Changes to a nanobody against the chloroplast protein CITRX

An aspartate on a helix, flanked by a phenylalanine and a methionine, marked the site on the target, the chloroplastic thioredoxin-like protein CITRX from grasses (Poaceae). The binder was a nanobody of 118 residues. All structures and shifts in binding were computed, and none was checked by experiment.

Target sequence: MRSRRRPAVRRNAAETYVPGSGKYIAPDYLVKKVSARELEELVRGERKVPLIVDFYATWCGPCVLMAQDVETLAVEYEDSALFVKVDTDEEYEFARDMQVRGLPTLYFFSPDQGKDAVRTEGLIPIEMVRNIIENEL

Starting nanobody: QVQLVESGGGLVQAGGSLRLSCAASGSTDDIYVSGWYRQAPGKERELVAAILPNFGVTYYADSVKGRFTISRDNAKNTVYLQMNSLKPEDTAVYYCAARSLGARSSYWGQGTQVTVSS

The two are predicted to dock like this:
């Protein structure tokens, strides 16, 4: 169950306030950039929580907006979901193999390895991401 | 270091079915994606279907979605393409392909002819 907290003192200009957490967070605070190999290890490994992957590029405007929402969710779900990101320019062939055609693309992996991944393309509302995490994994 | 061998091609009437097989041998542990491409005379090679079994991901070209199914039998190191409701425009040489994550190499089979008569 989520709890709401009052805003923390702002620490620097690059930080974003996360209303549900009561915290200001830096870019890349909880959502780490991973390689294709690191992602495969995470997907194949034993997890008790969902894994959410943000495929992005640094030149992609909508990706910046999605990444802000993904960091917010990473704080909100800190103990109940794992969030990582993949730079599609650094992992071009892997992104193409994963059929990442438009950006941002989110992939959602259940802790149950028998379930198929869920995929979304394009900037989507943060509430849609919550709904997928809560109801489809 | 990986060899891919296709089988199952042939001549079939429109509306019929074929199942293509792609058996992989050699250093197969690093293969993370397998797929089927096709090339009709005078056309560019196109991706038909792909499977990334360790990610639970499949892909189908729009032209075959709902008619073709890709699957993998890990025990046999074999990838299948079940082709149903075949049309003359599906006539092509079908190639199995695979890619390894660590080696950055693409591997290709020799191709198998599929001919769909009207």
């Amino acid at each position: 169950m989520r709890s709401r907290r009052r805003p923390a003192v702002r620490r620097n200009a690059a930080e974003t306030y996360v209303p549900g957490s009561g915290k200001y967070i830096a870019p890349d605070y909880l959502v780490k950039k991973v390689s294709a190999r690191e992602l495969e290890e995470l997907v194949r490994g034993e997890r008790k929580v969902p894994l959410i992957v943000d495929f992005y590029a640094t030149w992609c405007g909508p990706c910046v907006l999605m990444a802000q929402d993904v960091e917010t969710l990473a704080v909100e779900y800190e103990d109940s979901a794992l969030f990582v990101k993949v730079d599609t320019d650094e992992e071009y062939e892997f992104a193409r193999d994963m059929q990442v055609r438009g950006l941002p693309t989110l992939y959602f992996f259940s802790p149950d390895q028998g379930k198929d991944a869920v995929r979304t393309e394009g900037l989507i509302p943060i509430e849609m991401v919550r709904n997928i995490i809560e109801n489809e994994l | 270091q990986v060899q891919l061998v296709e089988s199952g091609g042939g001549l079939v009437q429109a509306g019929g079915s074929l199942r293509l097989s792609c058996a992989a041998s050699g250093s197969t542990d690093d293969i993370y994606v397998s797929g089927w491409y096709r090339q009709a005379p005078g056309k560019e090679r196109e991706l038909v279907a792909a499977i990334l079994p360790n990610f639970g991901v499949t892909y189908y070209a729009d032209s075959v979605k709902g008619r073709f199914t890709i699957s993998r039998d890990n025990a046999k190191n074999t990838v299948y393409l079940q082709m149903n409701s075949l049309k003359p425009e599906d006539t092509a040489v079908y190639y199995c392909a695979a890619r390894s994550l660590g080696a950055r190499s693409s591997y290709w089979g020799q191709g198998t002819q599929v001919t769909v008569s009207s």

Residues were numbered sequentially along each chain, without an antibody scheme. Each trial changed the parent sequence, meaning the best nanobody so far.

Trial 1. The change p.Tyr32Arg replaced a CDR1 tyrosine that lay against target Phe94 and Asp97 and hydrogen-bonded to the latter. Predicted affinity fell far below that of the parent sequence. No reliable complex emerged, suggesting that a positive charge near the aspartate could not replace the phenol ring.

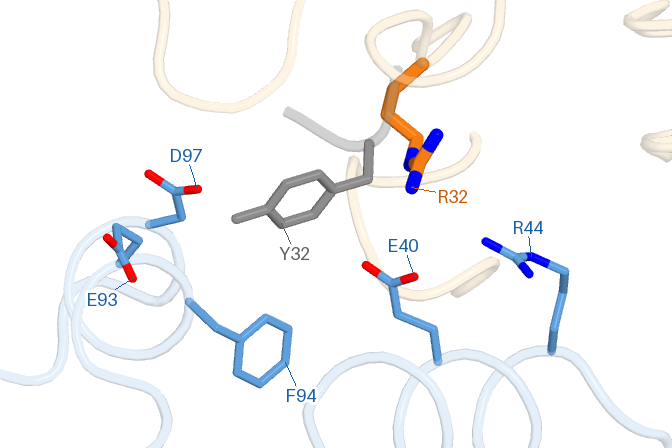
The p.Tyr32Arg change, old side chain gray and new orange, with target residues including Phe94 and Asp97 in blue. In every panel, a dashed line is a polar contact in that particular model; the discussion ignores those that don't recur across predictions.

Trial 2. With p.Tyr32Gly, the side chain touching target Phe94 and Asp97 was removed altogether. Modelled binding deteriorated sharply. The nanobody could not be placed with confidence, probably because both the ring and its hydrogen bond were gone.

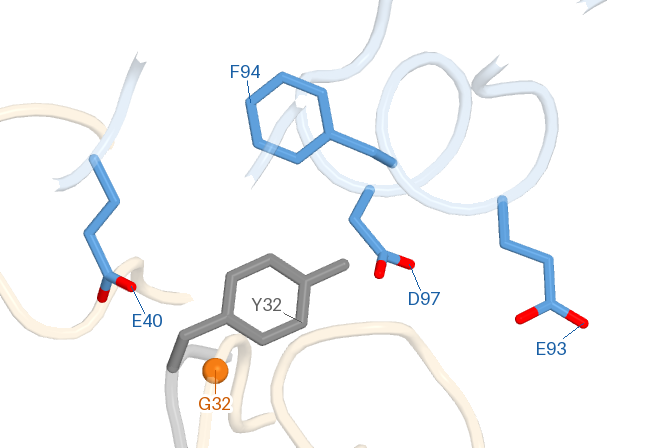
The p.Tyr32Gly variant laid onto the parent pose, near target Phe94 and Asp97.

Trial 3. In CDR2, p.Asn54Tyr replaced an asparagine that hydrogen-bonded to target Glu40 and touched Arg44. The change was predicted to loosen binding greatly. The new contacts were uncertain, but the ring may have been too bulky here.

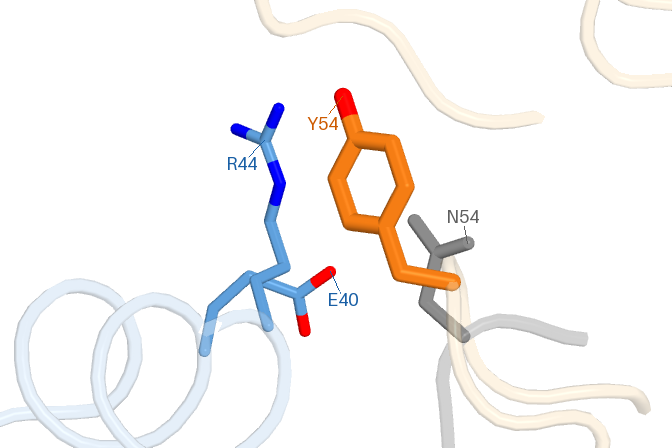
The p.Asn54Tyr change beside target Glu40 and Arg44.

Trial 4. The change p.Leu52Trp enlarged a CDR2 residue resting on target Asp97 and Met98. It was computed to be strongly affinity-reducing. No dependable arrangement was found, perhaps because an indole could not fit the leucine's space.

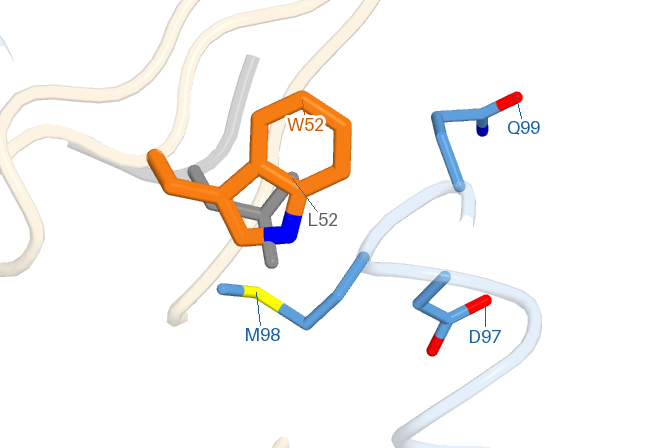
The p.Leu52Trp change with target Asp97, Met98 and Gln99.

Trial 5. In CDR3, p.Leu101Ile exchanged the leucine touching target Ala36 and Arg37 for its isomer. Expected affinity dropped steeply. The model settled on no clear complex, and branching next to the backbone may have disturbed the loop.

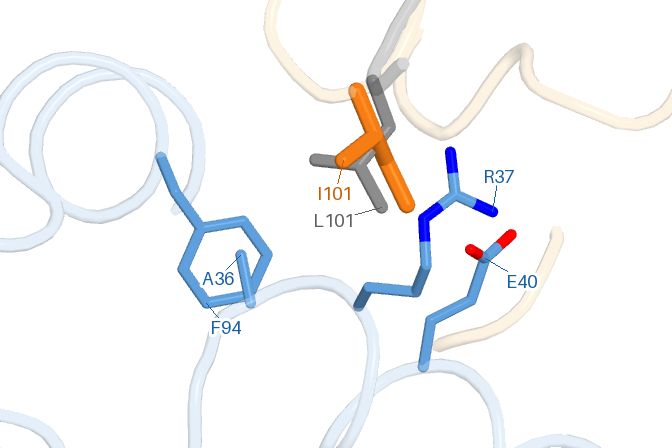
The p.Leu101Ile change near target Ala36 and Arg37.

Trial 6. With p.Leu101Val, the same contact to target Ala36 and Arg37 passed to a shorter residue. Predicted binding was far poorer than for the parent sequence. Placement was again uncertain, and since valine shares isoleucine's β-branch, shape seemed to matter more than hydrophobicity alone.

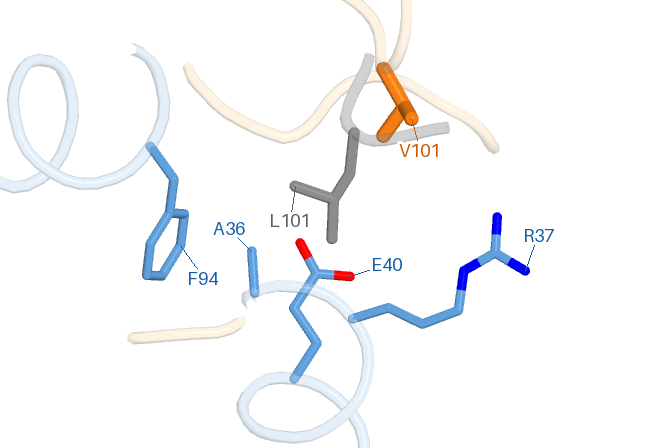
The p.Leu101Val change near target Ala36 and Arg37.

Trial 7. The change p.Leu52Tyr put a phenol where leucine met target Asp97 and Met98. It greatly weakened modelled binding. As with tryptophan, no trustworthy complex resulted, which suggested too little room for a large ring.

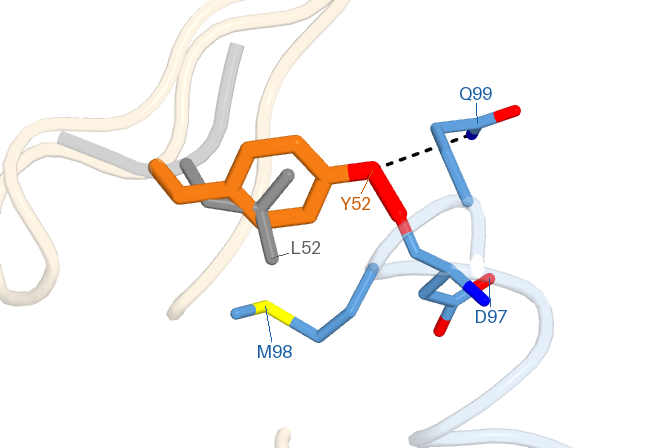
The p.Leu52Tyr change with target Asp97, Met98 and Gln99.

Trial 8. In CDR3, p.Ser106Ala removed the hydroxyl from a serine with no lasting target contact. The change was predicted to enhance affinity and entered the parent sequence. Alanine made no lasting contact either, so the contacts did not explain the gain.

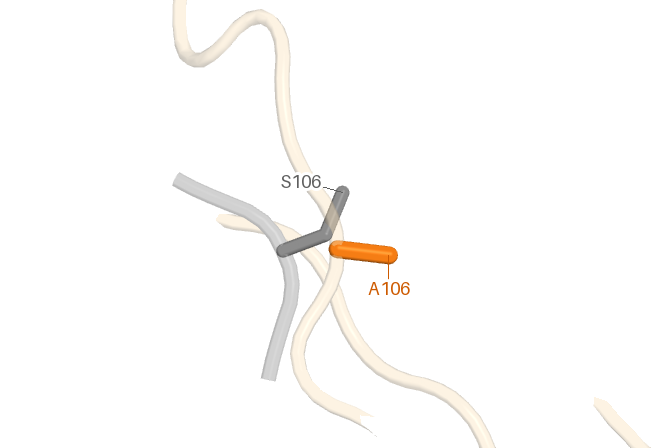
The p.Ser106Ala change, with no target residue close enough to draw.

Trial 9. The change p.Asn54Ser shortened a residue that touched target Glu40 and Arg44 and hydrogen-bonded to the glutamate. Computed affinity fell relative to the parent sequence, which was retained. Serine kept the same contacts, leaving the loss without an evident cause.

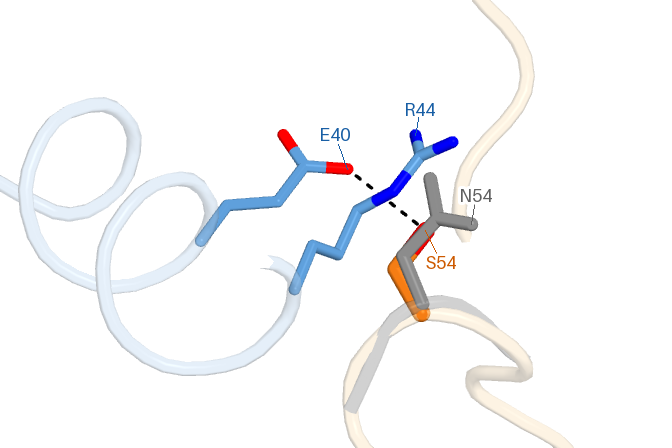
The p.Asn54Ser change beside target Glu40 and Arg44.

Trial 10. This trial combined p.Leu52Glu, p.Tyr59Ser and p.Arg104Tyr. The leucine had met target Asp97 and Met98, the tyrosine had leaned on target Gln99, and the arginine had only grazed target Glu93. Predicted binding deteriorated severely, and no credible complex remained. Repulsion between the new glutamate and target Asp97 was plausible, but no single change could be blamed.

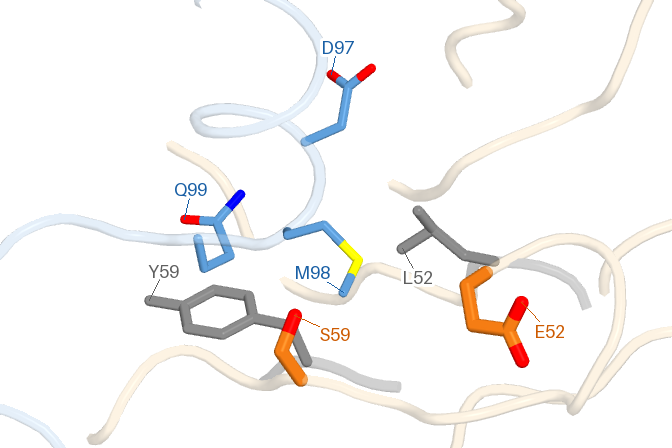
The p.Leu52Glu and p.Tyr59Ser changes laid onto the parent pose, with target Asp97, Met98 and Gln99.

Trial 11. In CDR2, p.Phe55Lys replaced a ring nestled among target Leu39, Glu40, Val43, Phe94, Met98 and Phe109. The change loosened computed binding drastically. The variant had no well-defined placement, probably because this largely nonpolar pocket made burying a charge costly.

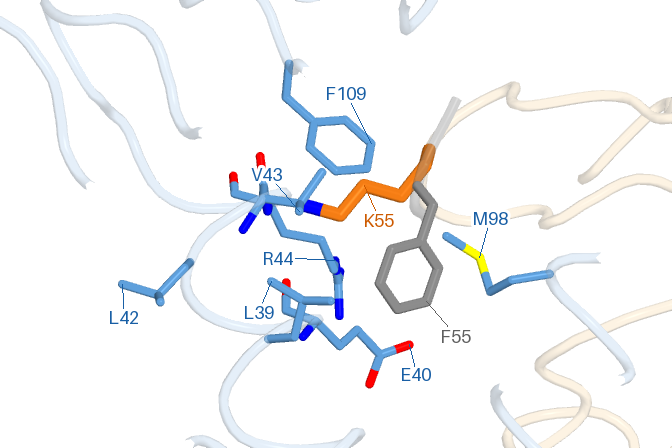
The p.Phe55Lys variant laid onto the parent pose, near target Leu39, Val43, Met98 and Phe109.

Trial 12. The changes p.Val33Ala, p.Asn54Ser and p.Ser105Gly came together. The valine had touched target Asp97, the asparagine had engaged target Glu40 and Arg44, and the serine had no stable partner. The set was predicted to be affinity-enhancing, and all three were carried forward. Binder Ala33 and Ser54 kept the old contacts, while the Gly105 backbone hydrogen-bonded to target Glu93. Elsewhere, binder Asp30 gained a salt bridge to target Arg37, binder Val57 reached target Met98, and binder Arg99 settled against target Glu93. Glycine may have let CDR3 adjust, although no trial isolated it. The serine at position 54, unfavorable alone, was at least tolerated in this company.

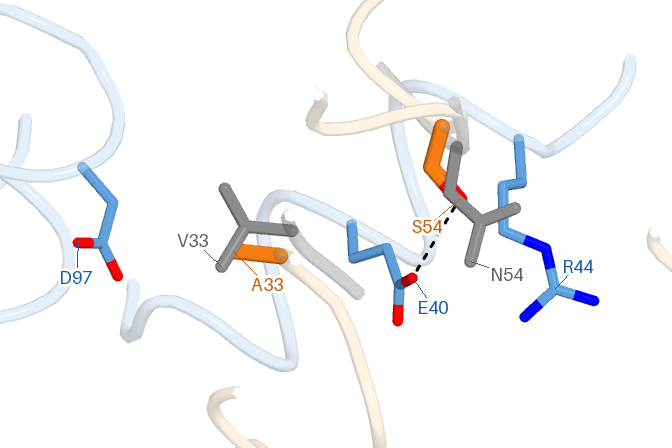
The p.Asn54Ser and p.Val33Ala changes with target Glu40, Arg44 and Asp97.

Trial 13. With p.Phe55Ala, the ring in the pocket around target Val43, Phe94 and Met98 was cut back to a methyl group. Expected affinity fell a long way. No convincing complex formed in the model, presumably because alanine left the pocket empty.

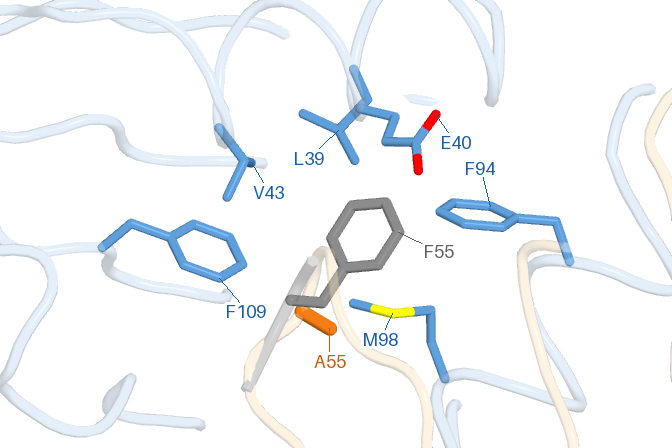
The p.Phe55Ala variant laid onto the parent pose, near target Val43, Phe94 and Met98.

Trial 14. In CDR3, p.Arg99Tyr replaced an arginine that formed salt bridges with target Glu93 and Asp97. Modelled binding became much worse. The new contacts could not be established, but a neutral ring probably left both acids without their countercharge.

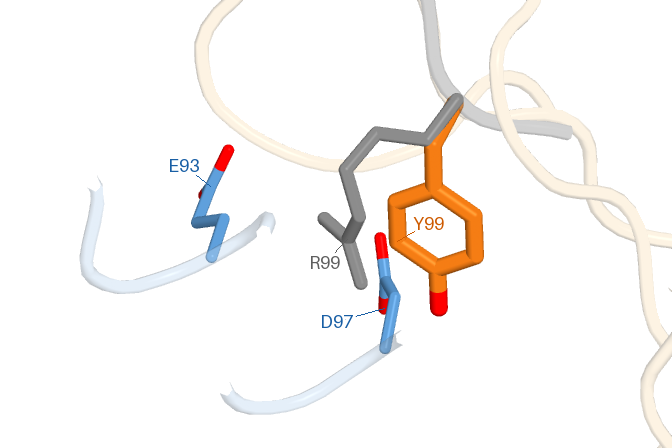
The p.Arg99Tyr variant laid onto the parent pose, with target Glu93 and Asp97.

Trial 15. The change p.Leu101Tyr put an aromatic residue where leucine touched target Ala36 and Arg37. It tightened predicted binding and joined the parent sequence. Tyrosine kept both contacts and also reached target Glu40, forming a hydrogen bond. Like leucine it lacks a β-branch, and its extra length and hydroxyl probably supplied the gain.

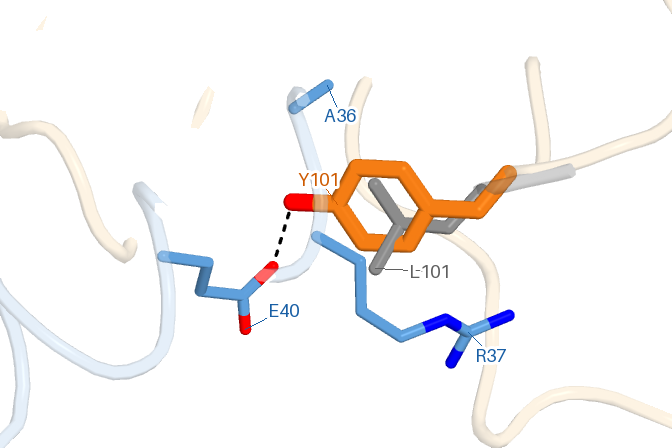
The p.Leu101Tyr change with target Ala36, Arg37 and Glu40.

Trial 16. With p.Tyr32Ile, an aliphatic residue replaced the tyrosine that touched target Phe94 and hydrogen-bonded to Asp97. The change was computed to reduce affinity greatly. The binding geometry was unresolved, suggesting that hydrophobic bulk alone was insufficient here.

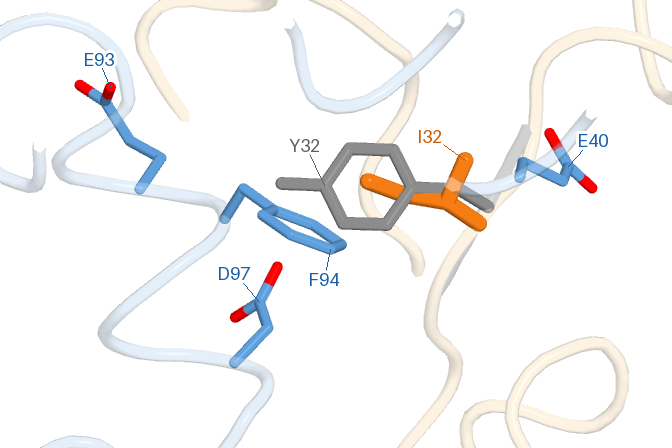
The p.Tyr32Ile change near target Phe94 and Asp97.

Trial 17. The change p.Phe55Leu replaced the ring then touching target Leu39, Glu40, Val43, Phe94 and Met98. Predicted affinity fell, though less severely than in the lysine and alanine trials. Leucine held target Val43, Phe94 and Met98 but lost Leu39 and Glu40, apparently filling only part of the pocket.

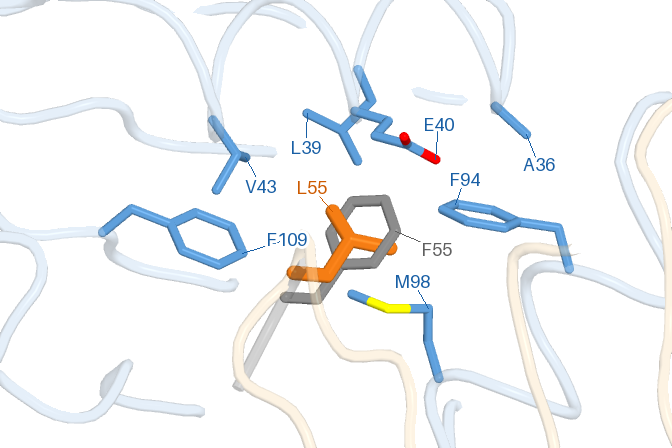
The p.Phe55Leu change among target Leu39, Glu40, Val43, Phe94 and Met98.

Trial 18. In CDR2, p.Tyr59Val shrank the residue leaning on target Gln99. Modelled binding held about steady, and the parent sequence was kept. Valine still touched that glutamine, so the ring seemed dispensable, although binder Ala33 lost contact with target Asp97 and binder Val57 with target Tyr107.

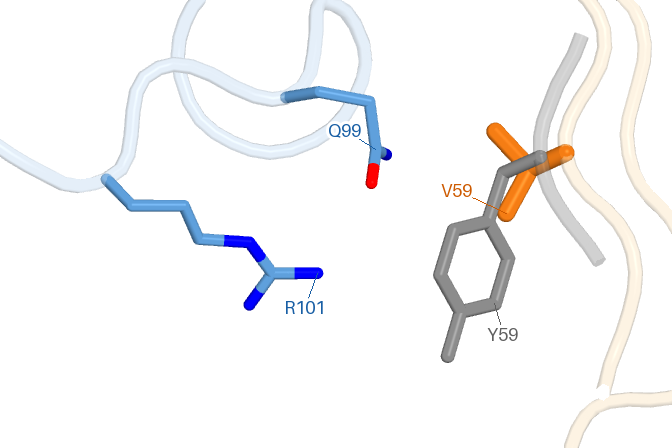
The p.Tyr59Val change beside target Gln99 and Arg101.

The best design carried p.Val33Ala, p.Asn54Ser, p.Leu101Tyr, p.Ser105Gly and p.Ser106Ala. It was predicted to bind far better than the starting nanobody, with a confidently modelled interface.

Final nanobody: QVQLVESGGGLVQAGGSLRLSCAASGSTDDIYASGWYRQAPGKERELVAAILPSFGVTYYADSVKGRFTISRDNAKNTVYLQMNSLKPEDTAVYYCAARSYGARGAYWGQGTQVTVSS

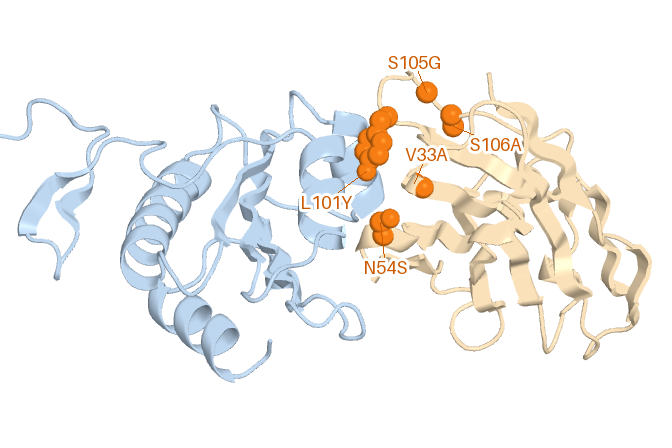
The whole final complex, target pale blue and binder pale orange, with side chains that differ from the start as orange spheres.

Overall, the predictions favored an interface carried by binder positions 32, 52, 55, 99 and 101. Phenylalanine at 55 best filled the target's nonpolar pocket. Target Asp97 was best served by a hydrogen-bonding tyrosine at 32, a moderately sized leucine at 52, and an arginine at 99 that also paired with target Glu93. At 101, the preference was for a tyrosine able to reach target Glu40. Small residues suited binder positions 33, 54 and 105 as a set, alanine helped at 106, and 59 accepted valine as well as tyrosine. The predictions argued against large rings at 52 or 54, β-branched residues at 101, a charged or smaller residue at 55, and giving up binder Tyr32 or Arg99.